Substitutions in a minibinder directed at the ribonuclease P protein

The target is the ribonuclease P protein component from Hyphomicrobiales: MTRLKKRAEFVAAAKGSRTERRAFVVQARPRGAGTTTDDVEPARFGFTVTKRTVAKAVERNRIRRRLRAAASACAPKARLGCDYVLIGRPEALTIAFADLVGDLAGALERLDRALDPSRGGKAGRSTAKRSERPGGPAGPPPETRR

The starting design is a minibinder of 79 residues: MARLKRELMRDARNLRRAARRGDRRESAGYIRSIRRRARRKSSLDAFADLAEEMMANLRRGRDIDELIDEAFEYLEVLQ

A model of the two together, with the target as the first chain:
């Protein structure tokens, strides 16, 4: 299971799709600012628990650990090329682990539908239009200046 | 994975018994065995993390029964 490590990746996922369950919230976003070029790379997972919702550090560590274990069990259900952030809630300490796994599987299935590009409107990001072949003077680097 | 699950289950049972007897040395041995086995698979990193917290609490003289309960929960869904 591949992990998110950078704060910027967590911030980006917060702007994506989300679903809530009793023990966690899942945020999900396609990688690469909405492009589809990364859609064959493995899903990545990040895990957070805030002090505001769970004050004791040992409890936050346990929640993150239980969510990691559940995500490992559910990783095949995650969409390639997407980043997922699981935000733990206090019930993640006490919910039966089999129920935590089942809830996460259902959340990933719901988010898969929300992340499906064939359902979205086409606003400008799917019209990466003709520009371009943009044609730089010297082949690569691909960043020709134009 | 079936053999690894049986080995982890055996370690967890032995750890529960040793911990209830207050045998810290024997408990530490089973915790190290769990950690070693869990490190054989990346999908078991939560077991390895759990074993580290068990060891830290054991060294501080703290109760580890809830952590042992957590290990049994993971074993229940392990395939």
């Amino acid at each position: 299971m591949t992990r998110l490590k950078k704060r910027a990746e967590f911030v980006a996922a917060a702007k994506g799709s989300r679903t809530e369950r009793r023990a966690f919230v899942v945020q999900a976003r396609p990688r690469g600012a909405g492009t589809t070029t990364d859609d064959v790379e493995p899903a990545r997972f990040g895990f957070t628990v805030t002090k505001r919702t769970v004050a004791k550090a040992v409890e936050r560590n346990r929640i993150r650990r239980r969510l990691r274990a559940a995500a490992s069990a559910c990783a095949p259900k995650a969409r390639l090329g997407c980043d997922y952030v699981l935000i733990g809630r206090p019930e993640a300490l006490t919910i039966a682990f089999a129920d935590l796994v089942g809830d996460l599987a259902g959340a990933l299935e719901r988010l898969d539908r929300a992340l499906d590009p064939s359902r979205g409107g086409k606003a400008g990001r799917s019209t990466a239009k003709r520009s371009e072949r943009p044609g730089g003077p010297a082949g690569p680097p691909p960043e020709t200046r134009r | 994975m079936a053999r690894l699950k049986r080995e982890l289950m055996r370690d967890a049972r032995n750890l529960r018994r040793a911990a209830r007897r207050g045998d810290r040395r024997e408990s530490a041995g089973y915790i190290r065995s769990i950690r070693r086995r869990a490190r054989r698979k990346s999908s078991l990193d939560a077991f390895a993390d759990l074993a580290e917290e068990m060891m830290a609490n054991l060294r501080r003289g703290r109760d580890i029964d809830e952590l042992i309960d957590e290990a049994f929960e993971y074993l229940e869904v392990l395939q």

All structures and effects on binding described here are computational predictions, and none has been measured.

The binder bearing E to G at position 73 is predicted to engage the target less tightly than the starting design does. In the binder's fourth helix, E73 forms a salt bridge with target R66 and rests against target F97. Glycine loses the bridge and only grazes F97, and although binder E70 now pairs with R66, this apparently does not compensate. The starting design remains the parent, meaning the best design so far, from which each mutant is made.

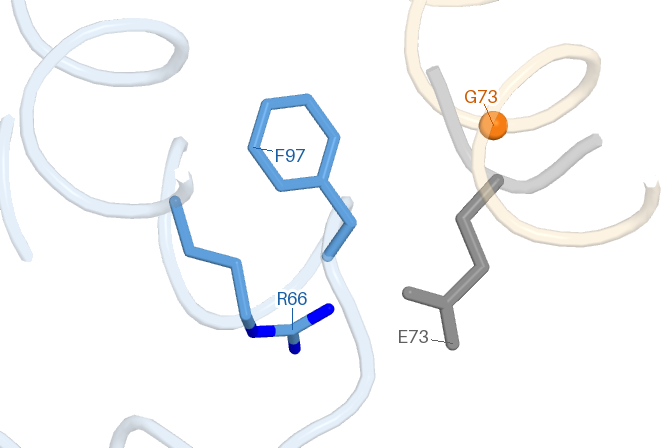
E to G at position 73 beside target R66 and F97, with the old side chain gray, the new one orange and target residues blue. Throughout, dashed lines are the polar contacts of just the one model drawn; the text counts only contacts that most of the models share.

For K to R at position 41, predicted affinity improves over the parent. Neither side chain makes a lasting contact with the target from this binder loop, so the contacts do not explain the gain. The substitution is carried forward.

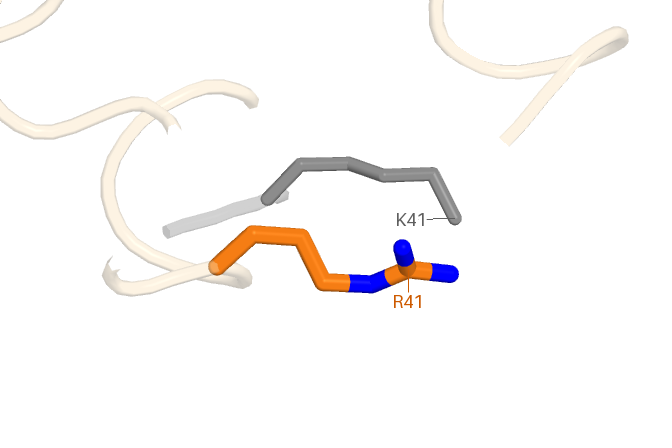
K to R at position 41, with no target residue near enough to be drawn.

The mutant with D to M at position 49 is computed to bind more strongly than the parent. Aspartate, in the third helix, lies against target R65 and forms a salt bridge with target R68, whereas methionine lies against both. Arginine has a hydrocarbon stem beneath its charged tip, and covering these stems may be worth more here than the charge pair. Binder S42 also gains a hydrogen bond to the backbone of target M1, and binder V77 meets target A73. This mutant becomes the parent.

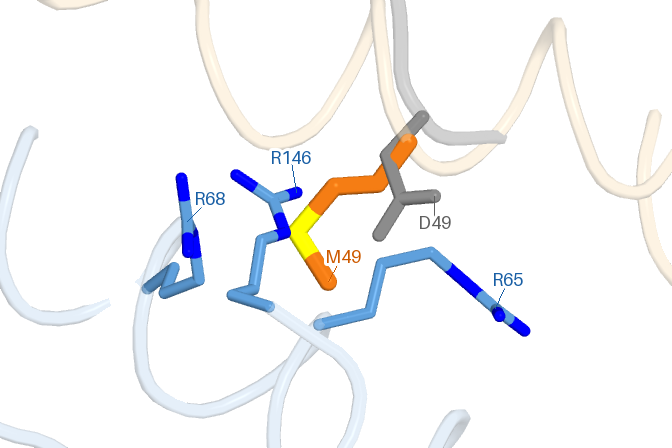
D to M at position 49, with target R65, R68 and R146.

Carrying M to D at position 49, E to Y at 53, E to D at 70 and Y to Q at 74, the binder is expected to attach much less firmly. In the parent, all four residues contact target R65, E53 and E70 through salt bridges, and Y74 also reaches target R66, A69 and F97. The mutant cannot be placed reliably on the target, perhaps because so much changes around one arginine, and it is set aside.

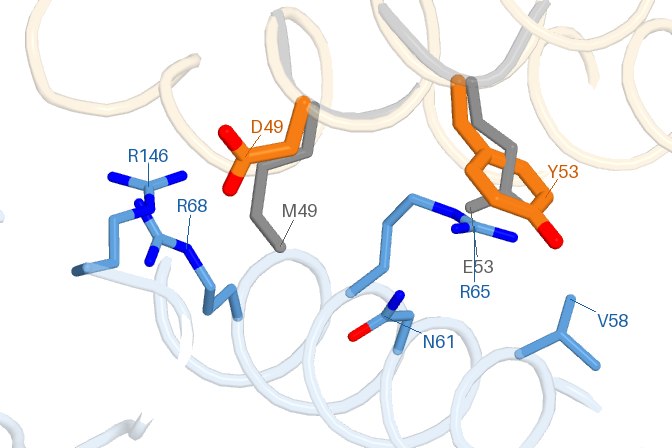
M to D at position 49 and E to Y at 53, overlaid on the parent's pose near target V58, N61, R65 and R68.

The combination of S to A at position 43, A to R at 46, E to D at 53 and Y to R at 74 greatly impairs predicted binding. The parent's loop residue S43 makes a backbone hydrogen bond to target S72, and its A46 sits against target R68 and A69. No dependable complex emerges for the mutant. Adding arginines opposite an arginine-rich helix plausibly causes repulsion and crowding, though the individual effects cannot be separated.

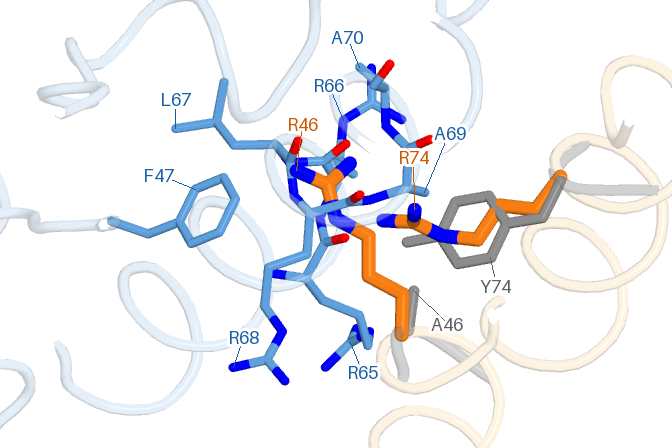
Y to R at position 74 and A to R at 46, overlaid on the parent's pose near target R65, R66, R68 and A69.

With L to A at position 50, modelled binding is worse. Leucine in the third helix leans on target R65, which the shorter alanine scarcely reaches. The lost nonpolar contact probably accounts for the decline, and the parent is unchanged.

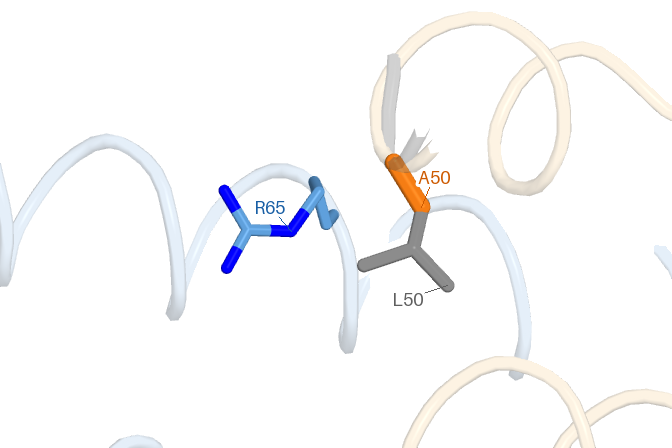
L to A at position 50, with target R65.

The binder bearing D to E at position 45, E to L at 53, L to Y at 67 and E to A at 73 is predicted to engage the target far less tightly than the parent does. In the parent, D45, E53 and E73 pair with target R3, R65 and R66, respectively, while L67 only brushes R65. The mutant has no well-defined binding mode and is discarded. Removing two acidic groups is a plausible cause, but the other substitutions may contribute.

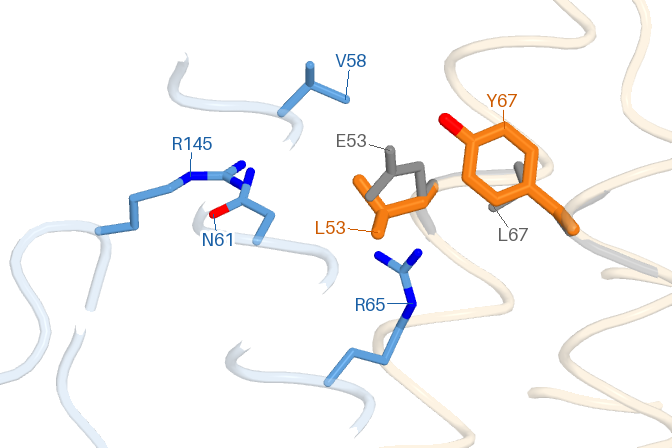
E to L at position 53 and L to Y at 67, overlaid on the parent's pose near target V58, N61 and R65.

For A to N at position 46, predicted affinity diminishes sharply relative to the parent. The alanine methyl group, on the third helix, fits against target R68 and A69, and with asparagine the binder's placement becomes uncertain. The helices probably approach too closely here to accept a larger, polar group, and alanine stays.

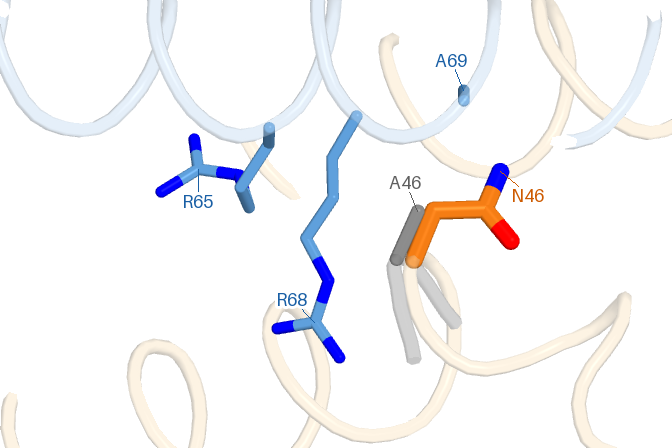
A to N at position 46, with target R65, R68 and A69.

The mutant with E to Y at position 70 is computed to bind much less strongly than the parent. From the fourth helix, E70 forms salt bridges with both target R62 and R65. Tyrosine is bulky and uncharged, which may explain why no credible bound arrangement is found.

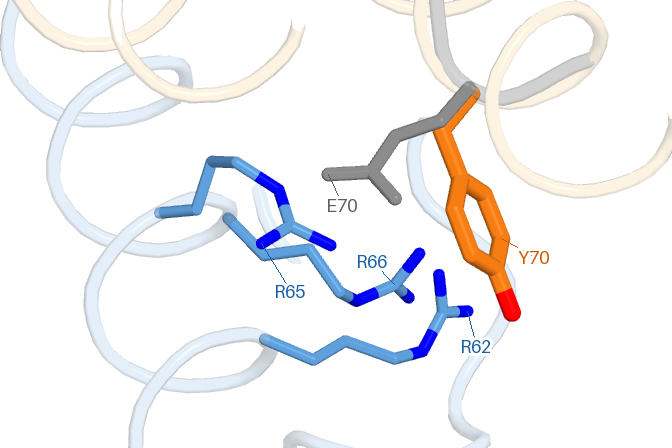
E to Y at position 70, overlaid on the parent's pose near target R62, R65 and R66.

Carrying E to I at position 70, the binder is expected to attach far less firmly. Isoleucine could in principle cover the stem of target R65, as glutamate does, but it cannot make salt bridges, and the complex is again poorly defined. Nonpolar contact alone seems insufficient here.

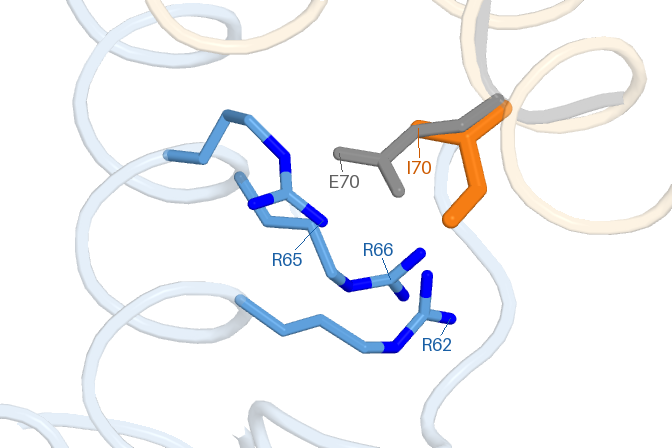
E to I at position 70, overlaid on the parent's pose near target R62, R65 and R66.

The substitution of E to D at position 70 severely impairs predicted binding. Aspartate keeps the bridges to target R62 and R65 but no longer lies along R65. Binder E66 gains bridges to the same arginines, while binder S42, S43 and D45 lose their links to target M1, S72 and R3. The shorter side chain may preserve its charge pairs only by shifting the binder. Position 70 thus appears to need reach as well as charge, and glutamate is retained.

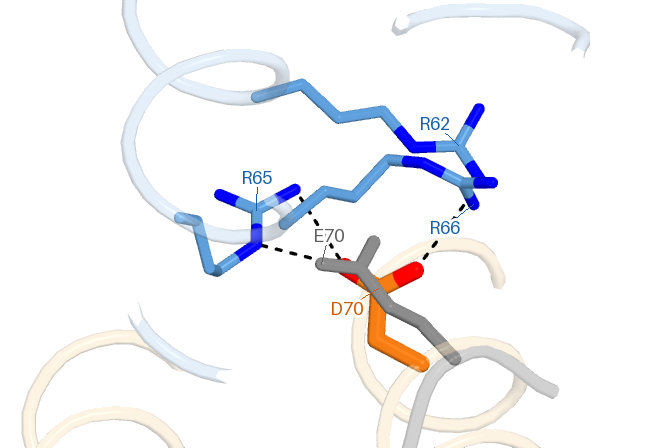
E to D at position 70, with target R62, R65 and R66.

With A to I at position 46, L to Y at 67, E to R at 70 and Y to Q at 74, modelled binding is much worse. The mutant reverses the charge facing target R62 and R65, adds bulk beside target A69 and removes the ring that touches target F97. Any of these could be damaging, but there is no trustworthy structure to distinguish them, and the parent stands.

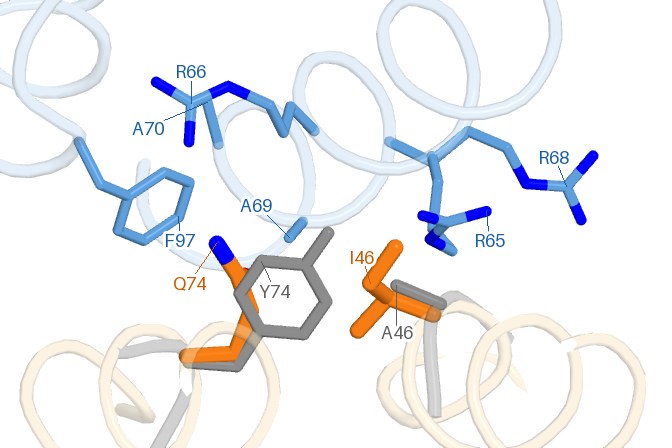
Y to Q at position 74 and A to I at 46, overlaid on the parent's pose near target R65, R66, R68, A69 and F97.

The binder bearing V to L at position 77 is predicted to engage the target less tightly than the parent does. Valine, near the end of the fourth helix, contacts target A73 and F97. Leucine keeps F97 but exchanges A73 for target A98 and V101. Reaching farther does not help, which suggests that the compact valine fits better, and it is kept.

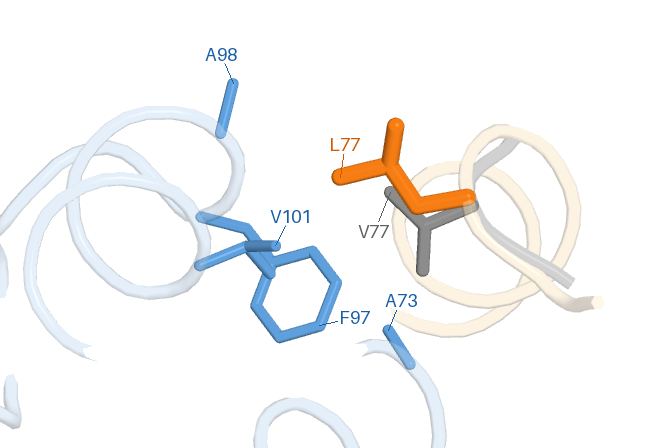
V to L at position 77, with target A73, F97, A98 and V101.

For L to A at position 50, R to K at 62, A to L at 71 and Y to F at 74, predicted affinity improves over the parent. Binder positions 62, in a loop, and 71, in the fourth helix, have no persistent target contact before or after. Binder A50 hardly reaches target R65, as when it was unfavorable alone. F74 keeps the tyrosine's contacts with target R65, R66, A69 and F97. Dropping the hydroxyl may ease burial of the ring, and L71 may stabilize the binder's fold, but no single substitution can be credited. All four pass into the new parent.

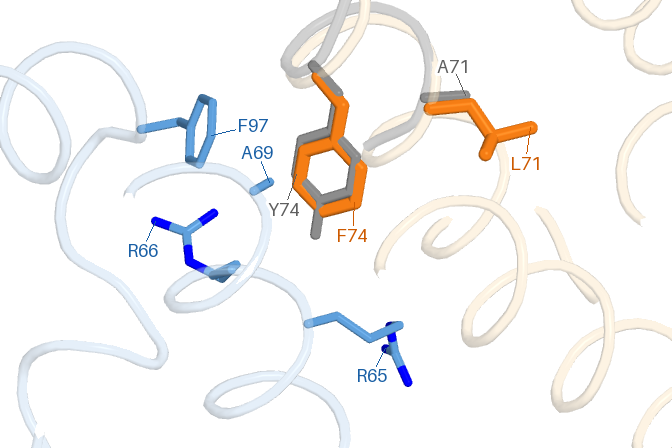
Y to F at position 74 and A to L at 71, with target R65, R66, A69 and F97.

The mutant with F to D at position 74 is computed to bind far less strongly than the parent. The ring that lay among target R65, R66, A69 and F97 is gone, and the binder finds no convincing position. Despite the nearby positive charges, this site seems to call for a broad nonpolar surface that a small acid cannot supply.

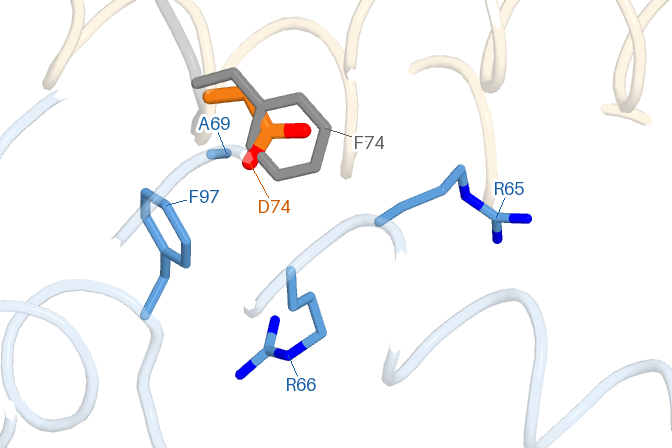
F to D at position 74, overlaid on the parent's pose near target R65, R66, A69 and F97.

Carrying E to A at position 73, the binder is expected to attach less firmly. Alanine maintains the contact with target F97 that glycine largely lost, yet both fall short of their parents. Their shared loss, the salt bridge from this position to target R66, is the likely reason, and E73 remains.

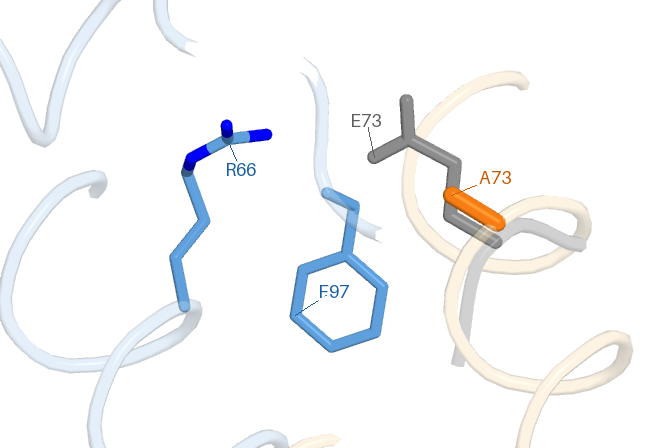
E to A at position 73, with target R66 and F97.

The combination of E to R at position 53, E to V at 66, E to D at 73 and F to L at 74 greatly impairs predicted binding. The three glutamates of the parent pair with target R65, R62 and R66, respectively. The mutant reverses one charge, removes another, shortens the third side chain and replaces the aromatic ring, and it has no reliable bound structure. A poorer charge match probably contributes, and none of the substitutions is kept.

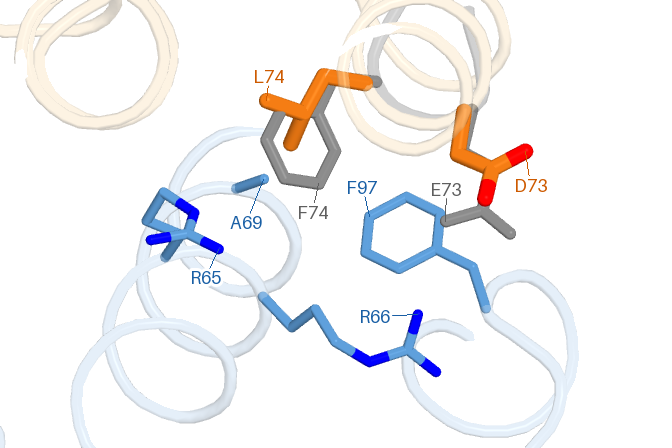
F to L at position 74 and E to D at 73, overlaid on the parent's pose near target R65, R66, A69 and F97.

The best design overall carries R41, M49, A50, K62, L71 and F74, and is predicted to bind far more strongly than the starting design, through a confidently modelled interface. Its sequence is: MARLKRELMRDARNLRRAARRGDRRESAGYIRSIRRRARRRSSLDAFAMAAEEMMANLRRGKDIDELIDELFEFLEVLQ

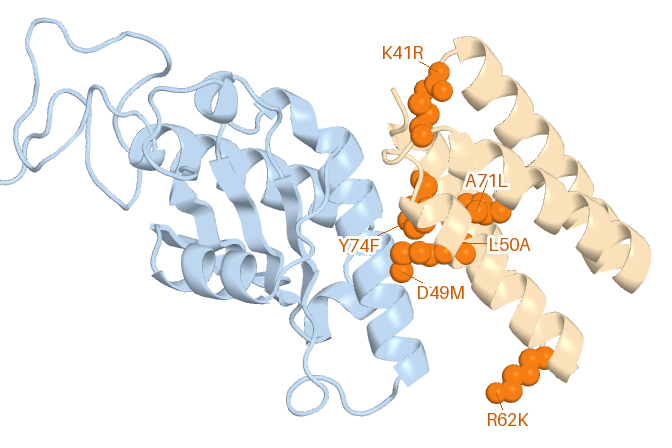
The final complex, with the target pale blue, the binder pale orange and side chains that differ from the start as orange spheres.

The predictions favor a binder whose third and fourth helices meet the target's arginine-rich helix with both acidic and nonpolar groups. Glutamate is preferred at binder position 70, spanning target R62 and R65, and at 73, facing target R66. Binder D45, E53 and E66 add salt bridges, and S42 and S43 add hydrogen bonds, although none of these is tested alone. The favored nonpolar residues are alanine at 46 against target A69, methionine at 49 along target R64, R65 and R68, an aromatic ring at 74 among target R65, R66, A69 and F97, and valine at 77 against target A73 and F97.

The predictions disfavor shortening or neutralizing binder E70, removing the acid at 73, enlarging A46 or V77, and trimming L50 on its own. Mutants that bring arginines into the contacting helices also fare poorly, though always alongside other substitutions. Nor does this basic surface reward acid everywhere, since at binder positions 49 and 74 a nonpolar side chain is predicted to serve better than aspartate.